# Nanobody mutations against a TerB family protein

The starting design is a 112-residue nanobody that sits against a largely helical surface of a TerB family tellurite resistance protein from a Myxococcales bacterium. The structures and binding effects reported here come from computation, not measurement.

Target: MTLDDLEPHERLAFAGLVRTMVRADGVLTAAESAALSTLAREVGSLRFWRCMTEAQQALPDMEDLSDAARNVSRPPVQQWIYEVLVGMAAADGNMGEAEGRLLDWLRALWGL

Starting nanobody: EVQLVESGGGLVQAGGSLRLSCVASGISISNHRLAWYRQPPGNERDWVATIRRSKTRYADSVKGRFTVSRDNAKNTLYLQMNSLEPEDTATYYCWDFDSSIWGQGTLVTVSS

Computed backbone of the complex, before any changes:
Amino acid sequence: MTLDDLEPHERLAFAGLVRTMVRADGVLTAAESAALSTLAREVGSLRFWRCMTEAQQALPDMEDLSDAARNVSRPPVQQWIYEVLVGMAAADGNMGEAEGRLLDWLRALWGL
Amino acid sequence: EVQLVESGGGLVQAGGSLRLSCVASGISISNHRLAWYRQPPGNERDWVATIRRSKTRYADSVKGRFTVSRDNAKNTLYLQMNSLEPEDTATYYCWDFDSSIWGQGTLVTVSS
């Protein structure tokens, strides 16, 4: 699945969740940076970085993110986003508590 | 039937202003998270601005020039666009996060 497969509001939510995951522990590791670069190549680099910039501006806090995530209603999209986030959390072999909480919250929200 | 209908688009010279409207019918948009997106010719639909309650967010490319607002009594979302530039040429869409509904769009063409 690529960003072309997502609707605009789904892309925004996806980018917001990715951004929140990589900033969850307050430190961007080399592994996380590499995972972002790999993800960007897989989903469309230009579109991915534009979405990340849009998410920073549109979804700066958890209330904004929560609203955006609730509006991702297609189960295949929910499952794909969740799997991408799990892969990113596992990128350095070490899942932080904040990353775990984000994944637990998202799983509950989407009934995964 | 629930609908969002945009209007107010048209041809305008650079430096000019337009006000777009998005009228909701079949639902109340009070307290809804609402957004404007735009799709430049040959490009993706990009986020422009969001409003929820009194909180607004803007893409950096429009900050200071565009103002999103709403009139709950008229069930209408507005976008005031000032200091228009040719790069603002696009079809503008309203989006309601709470009902997951797009409007059909209104074309804005900014001539130099």
């Amino acid at each position: 699945m690529t960003l072309d497969d997502l609707e605009p509001h789904e892309r925004l939510a996806f980018a917001g969740l990715v951004r929140t995951m990589v900033r969850a522990d307050g430190v961007l590791t080399a592994a996380e940076s590499a995972a972002l670069s790999t993800l960007a190549r897989e989903v469309g680099s230009l579109r991915f970085w534009r979405c990340m910039t849009e998410a920073q501006q549109a979804l700066p806090d958890m209330e904004d993110l929560s609203d955006a995530a609730r509006n991702v209603s297609r189960p295949p999209v929910q499952q794909w986003i969740y799997e991408v986030l799990v892969g990113m959390a596992a990128a350095d072999g070490n899942m932080g508590e904040a990353e775990g909480r984000l994944l637990d919250w998202l799983r509950a929200l989407w009934g995964l | 039937e629930v609908q969002l209908v945009e209007s107010g688009g048209g041809l305008v010279q650079a430096g000019g202003s337009l006000r777009l409207s998005c009228v909701a019918s079949g639902i109340s948009i009070s307290n809804h998270r609402l957004a404007w997106y735009r799709q430049p010719p040959g490009n993706e639909r990009d986020w422009v601005a969001t409003i929820r309650r009194s909180k607004t967010r803007y893409a950096d490319s429009v900050k200071g020039r565009f103002t999103v607002s709403r009139d709950n009594a008229k069930n209408t979302l507005y976008l005031q666009m000032n200091s228009l530039e040719p790069e603002d040429t696009a079809t503008y869409y309203c989006w309601d996060f709470d009902s997951s509904i797009w409007g059909q769009g209104t074309l804005v063409t900014v001539s130099s």

Numbering is sequential along each chain, not by an antibody scheme. Binder Arg33 in CDR1 and Arg52, Arg53, Lys55 and Arg57 in CDR2 face an acidic target patch comprising Asp61, Glu63, Asp64 and Asp67. In CDR3, Trp95 rests on target His9 and Phe97 on target Asn71. The framework covers target Pro8, Gln57 and Ala58 and forms salt bridges to target Arg11, Arg47 and Arg50.

Each variant mutates the best binder so far, called the reference, and is compared with it.

## 1. Ser100Arg

Carrying Ser100Arg, the binder is predicted to bind like the reference. Ser100 in CDR3 only grazes target Asn71, whereas the longer arginine hydrogen-bonds to the backbone of target Arg70. The new bond brings no evident net gain, and the starting design remains the reference.

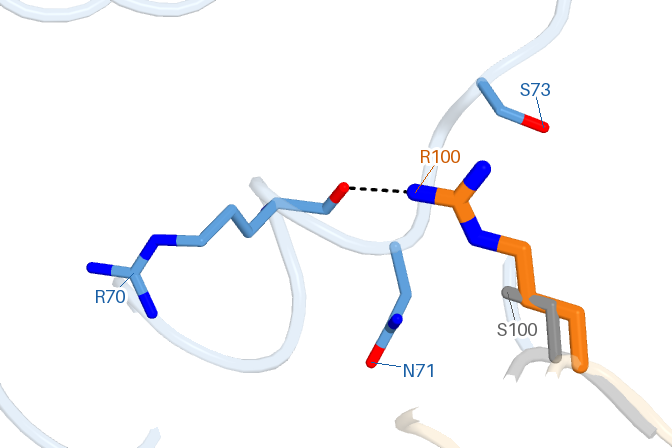
Ser100Arg beside target Arg70, Asn71 and Ser73, with the old side chain gray, the new one orange and target residues blue. The close-ups each come from a single predicted structure, whose polar contacts are dashed; only those that persist from model to model count as bonds in the text.

## 2. Ser30Gly

The Ser30Gly variant is expected to bind as well as the reference. Neither residue at this CDR1 position keeps contact with the target, which probably explains the tolerance.

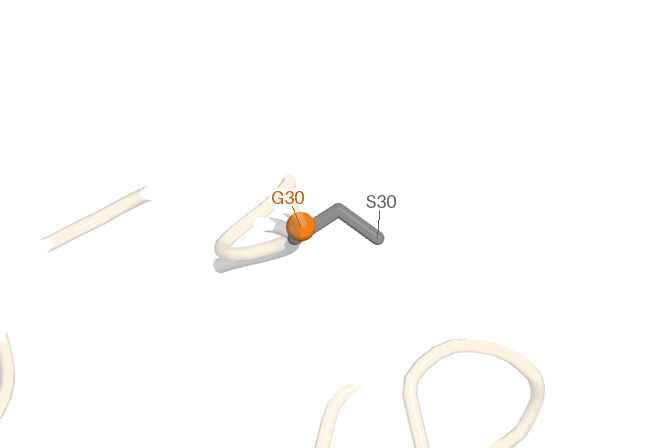
Ser30Gly, with no target residue close enough to draw.

## 3. Arg57Met

Arg57Met weakens predicted affinity. Arg57 lies against target Pro60 and forms salt bridges with target Asp61 and Asp64. Methionine packs against Pro60 and Asp64 but is uncharged, and binder Lys55 also loses its bridge to target Glu63. In this setting, the packing apparently does not offset the lost pairings.

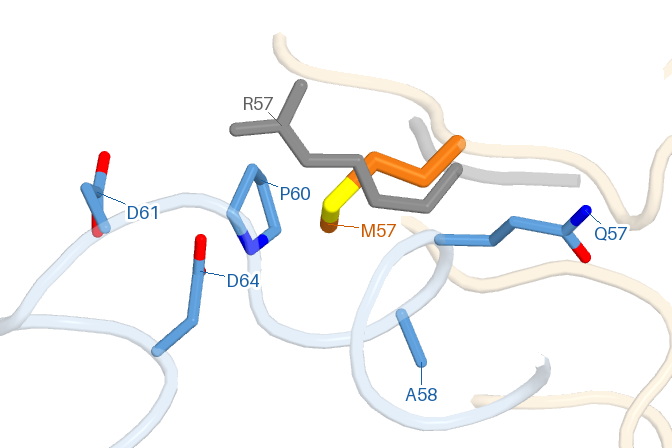
Arg57Met beside target Pro60, Asp61 and Asp64.

## 4. Arg53Tyr

With Arg53Tyr, binding is likely to be comparable. The salt bridge from CDR2 to target Glu63 disappears, and tyrosine finds no lasting contact, so that bridge seems dispensable.

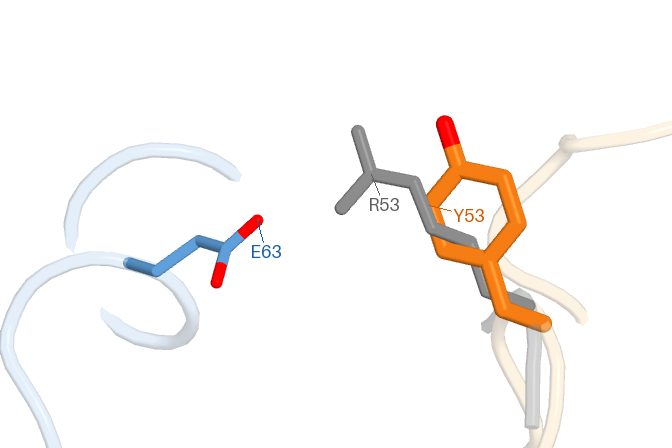
Arg53Tyr near target Glu63.

## 5. Arg33Tyr and Phe97Ile

Carrying Arg33Tyr and Phe97Ile, the binder is predicted to bind far worse, and no reliable complex emerges. The pair removes both the charge facing target Asp64 and the aromatic ring against target Asn71. Either could be responsible.

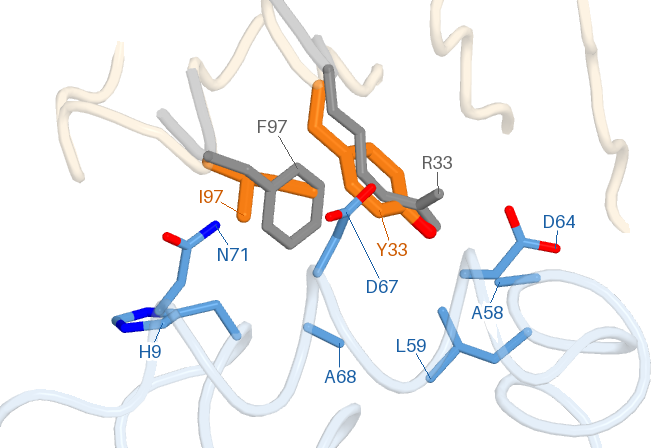
Arg33Tyr and Phe97Ile near target Asp64, Asp67 and Asn71.

## 6. Arg57Gln

The Arg57Gln variant is expected to bind far less tightly, and its placement is uncertain. Glutamine cannot form salt bridges with the target aspartates and may be too polar to compensate by packing against target Pro60.

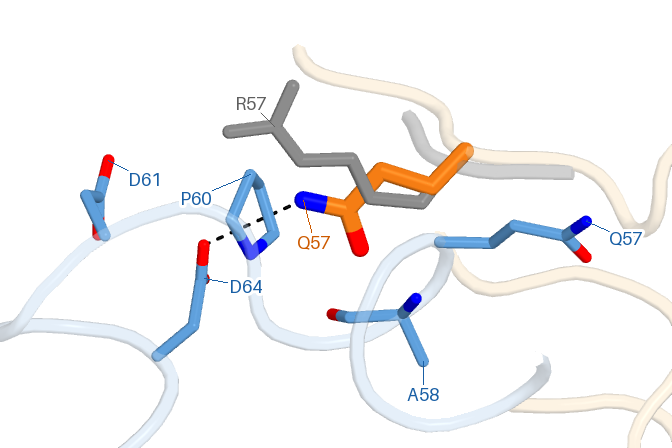
Arg57Gln beside target Pro60, Asp61 and Asp64.

## 7. Arg53Leu and Arg57Asn

Together, Arg53Leu and Arg57Asn weaken predicted affinity. Leu53 makes no stable contact, and the short Asn57 only brushes target Gln57, Ala58 and Pro60. Both positions lose their salt bridges. The earlier single mutations make position 57 the likelier cause.

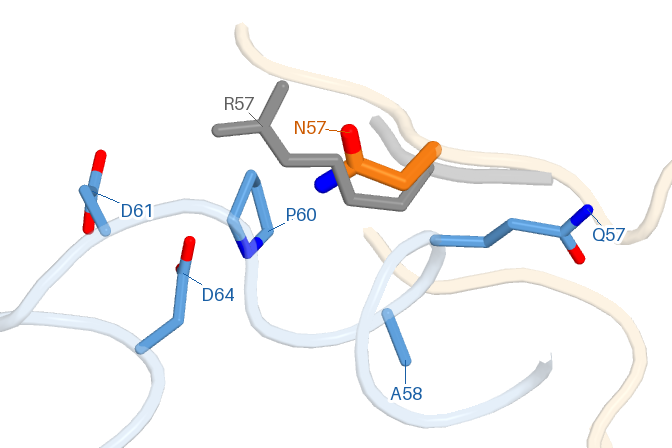
Arg57Asn beside target Gln57, Ala58 and Pro60.

## 8. Arg53Lys

With Arg53Lys, binding is likely to be comparable. Lysine keeps the charge but not the bridge to target Glu63, again suggesting that this position contributes little.

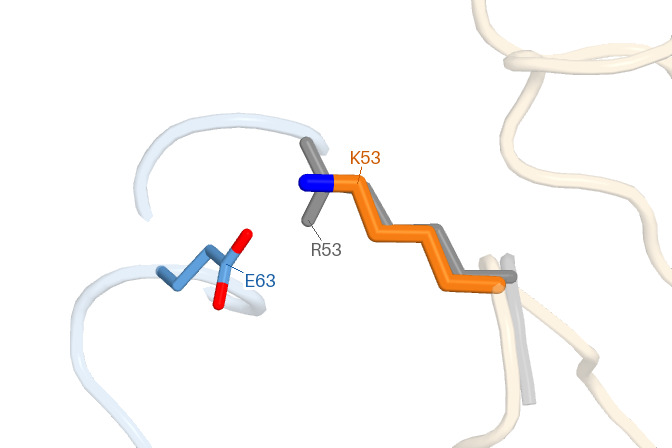
Arg53Lys near target Glu63.

## 9. Arg57Glu

Carrying Arg57Glu, the binder is predicted to bind far worse and has no dependable docked position. The mutation puts a negative charge where arginine paired with target Asp61 and Asp64, plausibly turning attraction into repulsion.

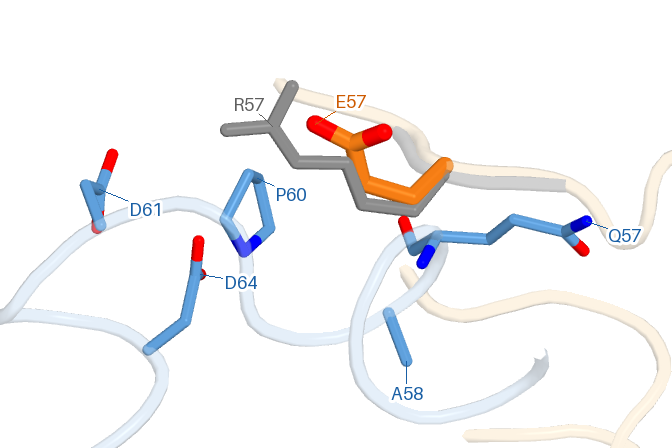
Arg57Glu, overlaid on the reference pose, near target Pro60, Asp61 and Asp64.

## 10. Phe97Tyr and Asp98Thr

The variant with Phe97Tyr and Asp98Thr is expected to bind as well as the reference. Tyrosine preserves the ring packing and backbone hydrogen bond with target Asn71 and also reaches target Ala68. Thr98 loses the marginal contact of aspartate with Asn71. The main CDR3 interactions thus survive.

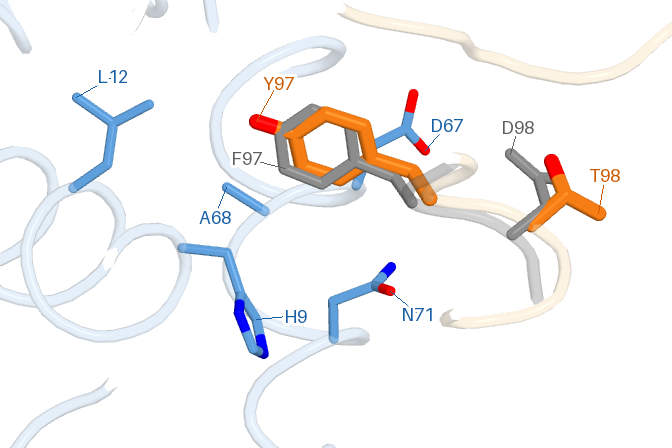
Phe97Tyr and Asp98Thr near target Asp67, Ala68 and Asn71.

## 11. Trp95Lys

Trp95Lys weakens predicted affinity. The ring against target His9 gives way to a salt bridge with target Glu54, but the binder shifts and its Arg33 loses hold of target Asp64 and Asp67. The tryptophan may help set the binder's orientation.

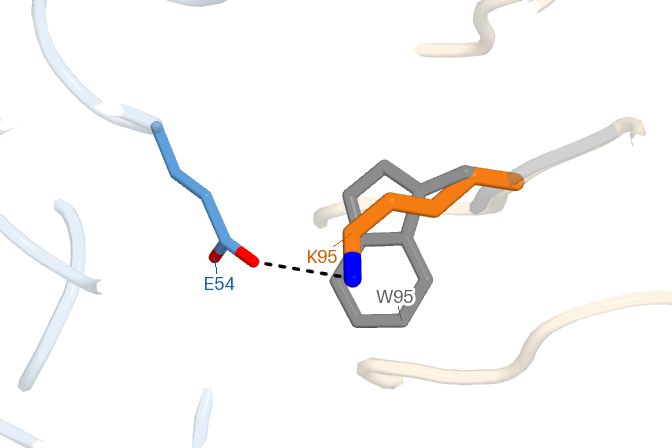
Trp95Lys near target Glu54, with the reference binder overlaid on the variant's pose.

## 12. Arg33Lys and Arg57Tyr

With Arg33Lys and Arg57Tyr, binding is likely to be poorer. Lys33 forms salt bridges with both target Asp64 and Asp67, where arginine bridged only the former. Tyr57 packs against target Pro60 and hydrogen-bonds to Asp64, but the bridges from position 57 are gone, as are those from binder Lys55 to target Asp61 and Glu63. These CDR2 losses may outweigh the gains.

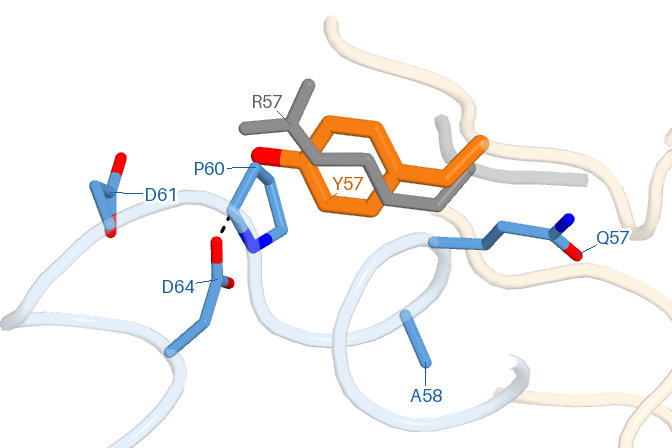
Arg57Tyr beside target Pro60, Asp61 and Asp64.

## 13. Arg33Ser and Arg57Tyr

Carrying Arg33Ser and Arg57Tyr, the binder is predicted to bind far worse, with no trustworthy pose. It differs from the preceding variant only in having serine instead of lysine at position 33. This suggests that a long, positive side chain matters opposite target Asp64 and Asp67.

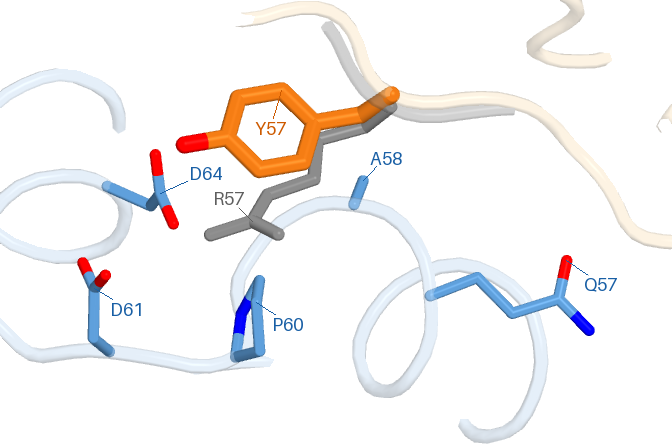
Arg57Tyr, overlaid on the reference pose, near target Pro60, Asp61 and Asp64.

## 14. Arg57Gly

The Arg57Gly variant is expected to bind far less tightly, and its complex is poorly defined. Glycine offers neither charge for the target aspartates nor a side chain to cover target Pro60, and it may also loosen CDR2.

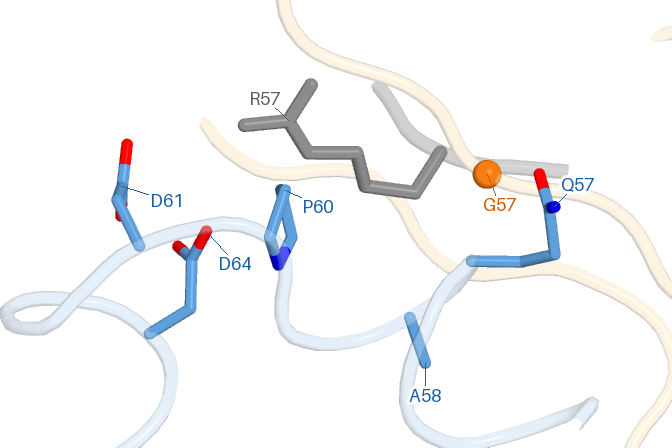
Arg57Gly near target Pro60, Asp61 and Asp64.

## 15. Arg33Lys

Arg33Lys alone improves predicted affinity and becomes the reference. Lysine keeps the salt bridge to target Asp64 and adds one to target Asp67, perhaps because its compact charged tip fits between them. In CDR3, Trp95 gains packing against target Asn71 and Phe97 against Asp67. The result points to Tyr57 as the liability in variant 12.

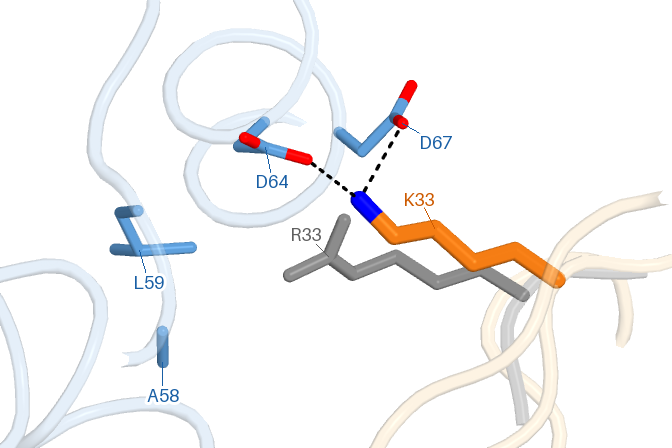
Arg33Lys beside target Asp64 and Asp67.

## 16. Arg57Leu and Ser100Arg

With Arg57Leu and Ser100Arg added to Lys33, binding is likely to be better, and this variant becomes the reference. Leucine keeps nonpolar contact with target Pro60 but gives up the bridges to target Asp61 and Asp64. Binder Arg52 takes these over, leaving target Glu63 and Asp67. Arg100 bonds to the backbone of target Arg70, replacing the hydrogen bond that Ser100 makes to target Asn71 in the Lys33 design.

Position 57 therefore need not be charged when its surroundings apparently compensate. Neither mutation is tested alone with Lys33, so the gain cannot be assigned to one.

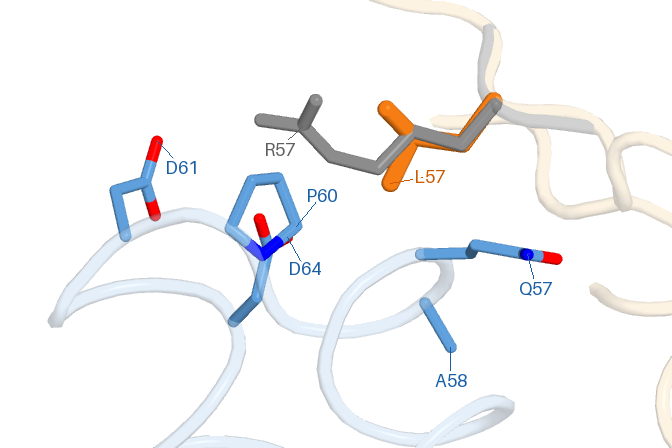
Arg57Leu beside target Pro60, Asp61 and Asp64.

## 17. Lys33His and Arg52Pro

Carrying Lys33His and Arg52Pro, the binder is predicted to bind far worse and cannot be placed reliably. Both positions previously formed salt bridges with the acidic patch. Histidine is shorter and mostly neutral, while proline is uncharged and may distort CDR2. Their effects cannot be separated.

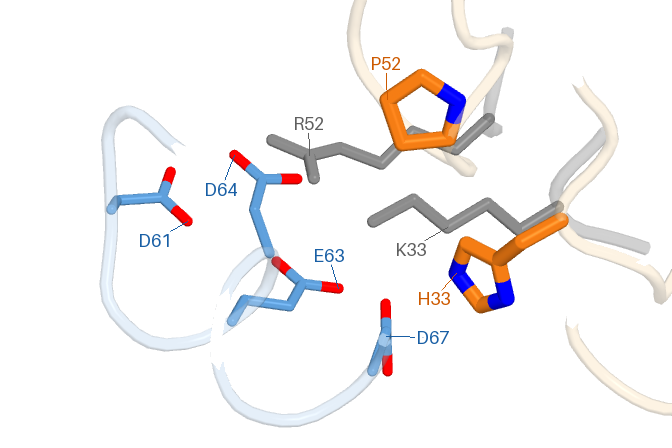
Lys33His and Arg52Pro, overlaid on the reference pose, near target Asp61, Glu63, Asp64 and Asp67.

## 18. Arg52Lys

The Arg52Lys variant is expected to bind more tightly and becomes the reference. Arginine bridges target Asp61 and Asp64, whereas lysine pairs with target Glu63 and Asp67. Because binder Lys55 covers Asp61 and Asp64, the benefit may come from spreading positive charge across the whole patch.

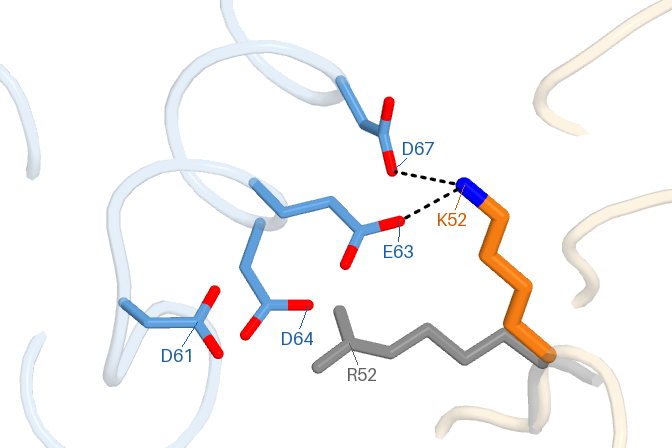
Arg52Lys beside target Asp61, Glu63, Asp64 and Asp67.

## The final design and what the target favors

The best design is variant 18, which carries Arg33Lys, Arg52Lys, Arg57Leu and Ser100Arg. It has a confidently modelled interface and is predicted to bind far better than the starting design.

Final nanobody: EVQLVESGGGLVQAGGSLRLSCVASGISISNHKLAWYRQPPGNERDWVATIKRSKTLYADSVKGRFTVSRDNAKNTLYLQMNSLEPEDTATYYCWDFDSRIWGQGTLVTVSS

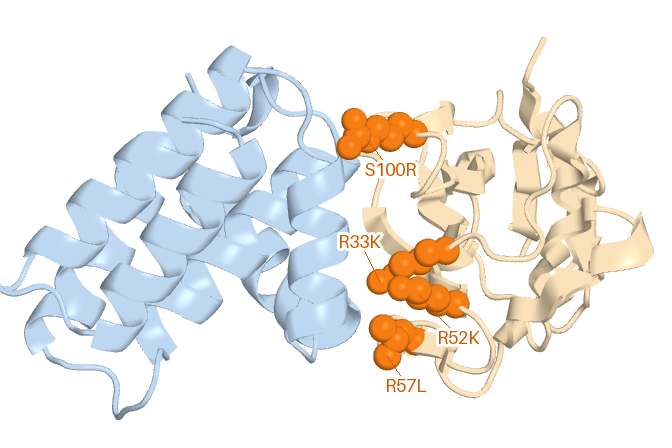
The final complex, with the target pale blue, the binder pale orange and side chains that differ from the start as orange spheres.

The predictions favor positive side chains distributed over target Asp61, Glu63, Asp64 and Asp67, with lysine preferred to arginine at binder positions 33 and 52 and retained at 55. Position 57, against target Pro60, suits arginine, or leucine when accompanied by Lys33 and Arg100. CDR3 appears to want aromatic rings: tryptophan at 95 against target His9, and phenylalanine or tyrosine at 97 against target Asn71. Positions 30 and 53 tolerate the substitutions tried.

The framework also carries the interface, although its contacts are untested. Binder Tyr37 and Trp102 cover target Pro8, Trp47 lies against target Gln57 and Ala58, and Glu44 and Asp46 pair with target arginines.

The predictions argue against glycine, glutamate or glutamine at position 57 most strongly, and also against methionine, tyrosine and probably asparagine there. They likewise disfavor lysine at 95 and the removal of positive charge from 33, which fares poorly in every combination tried.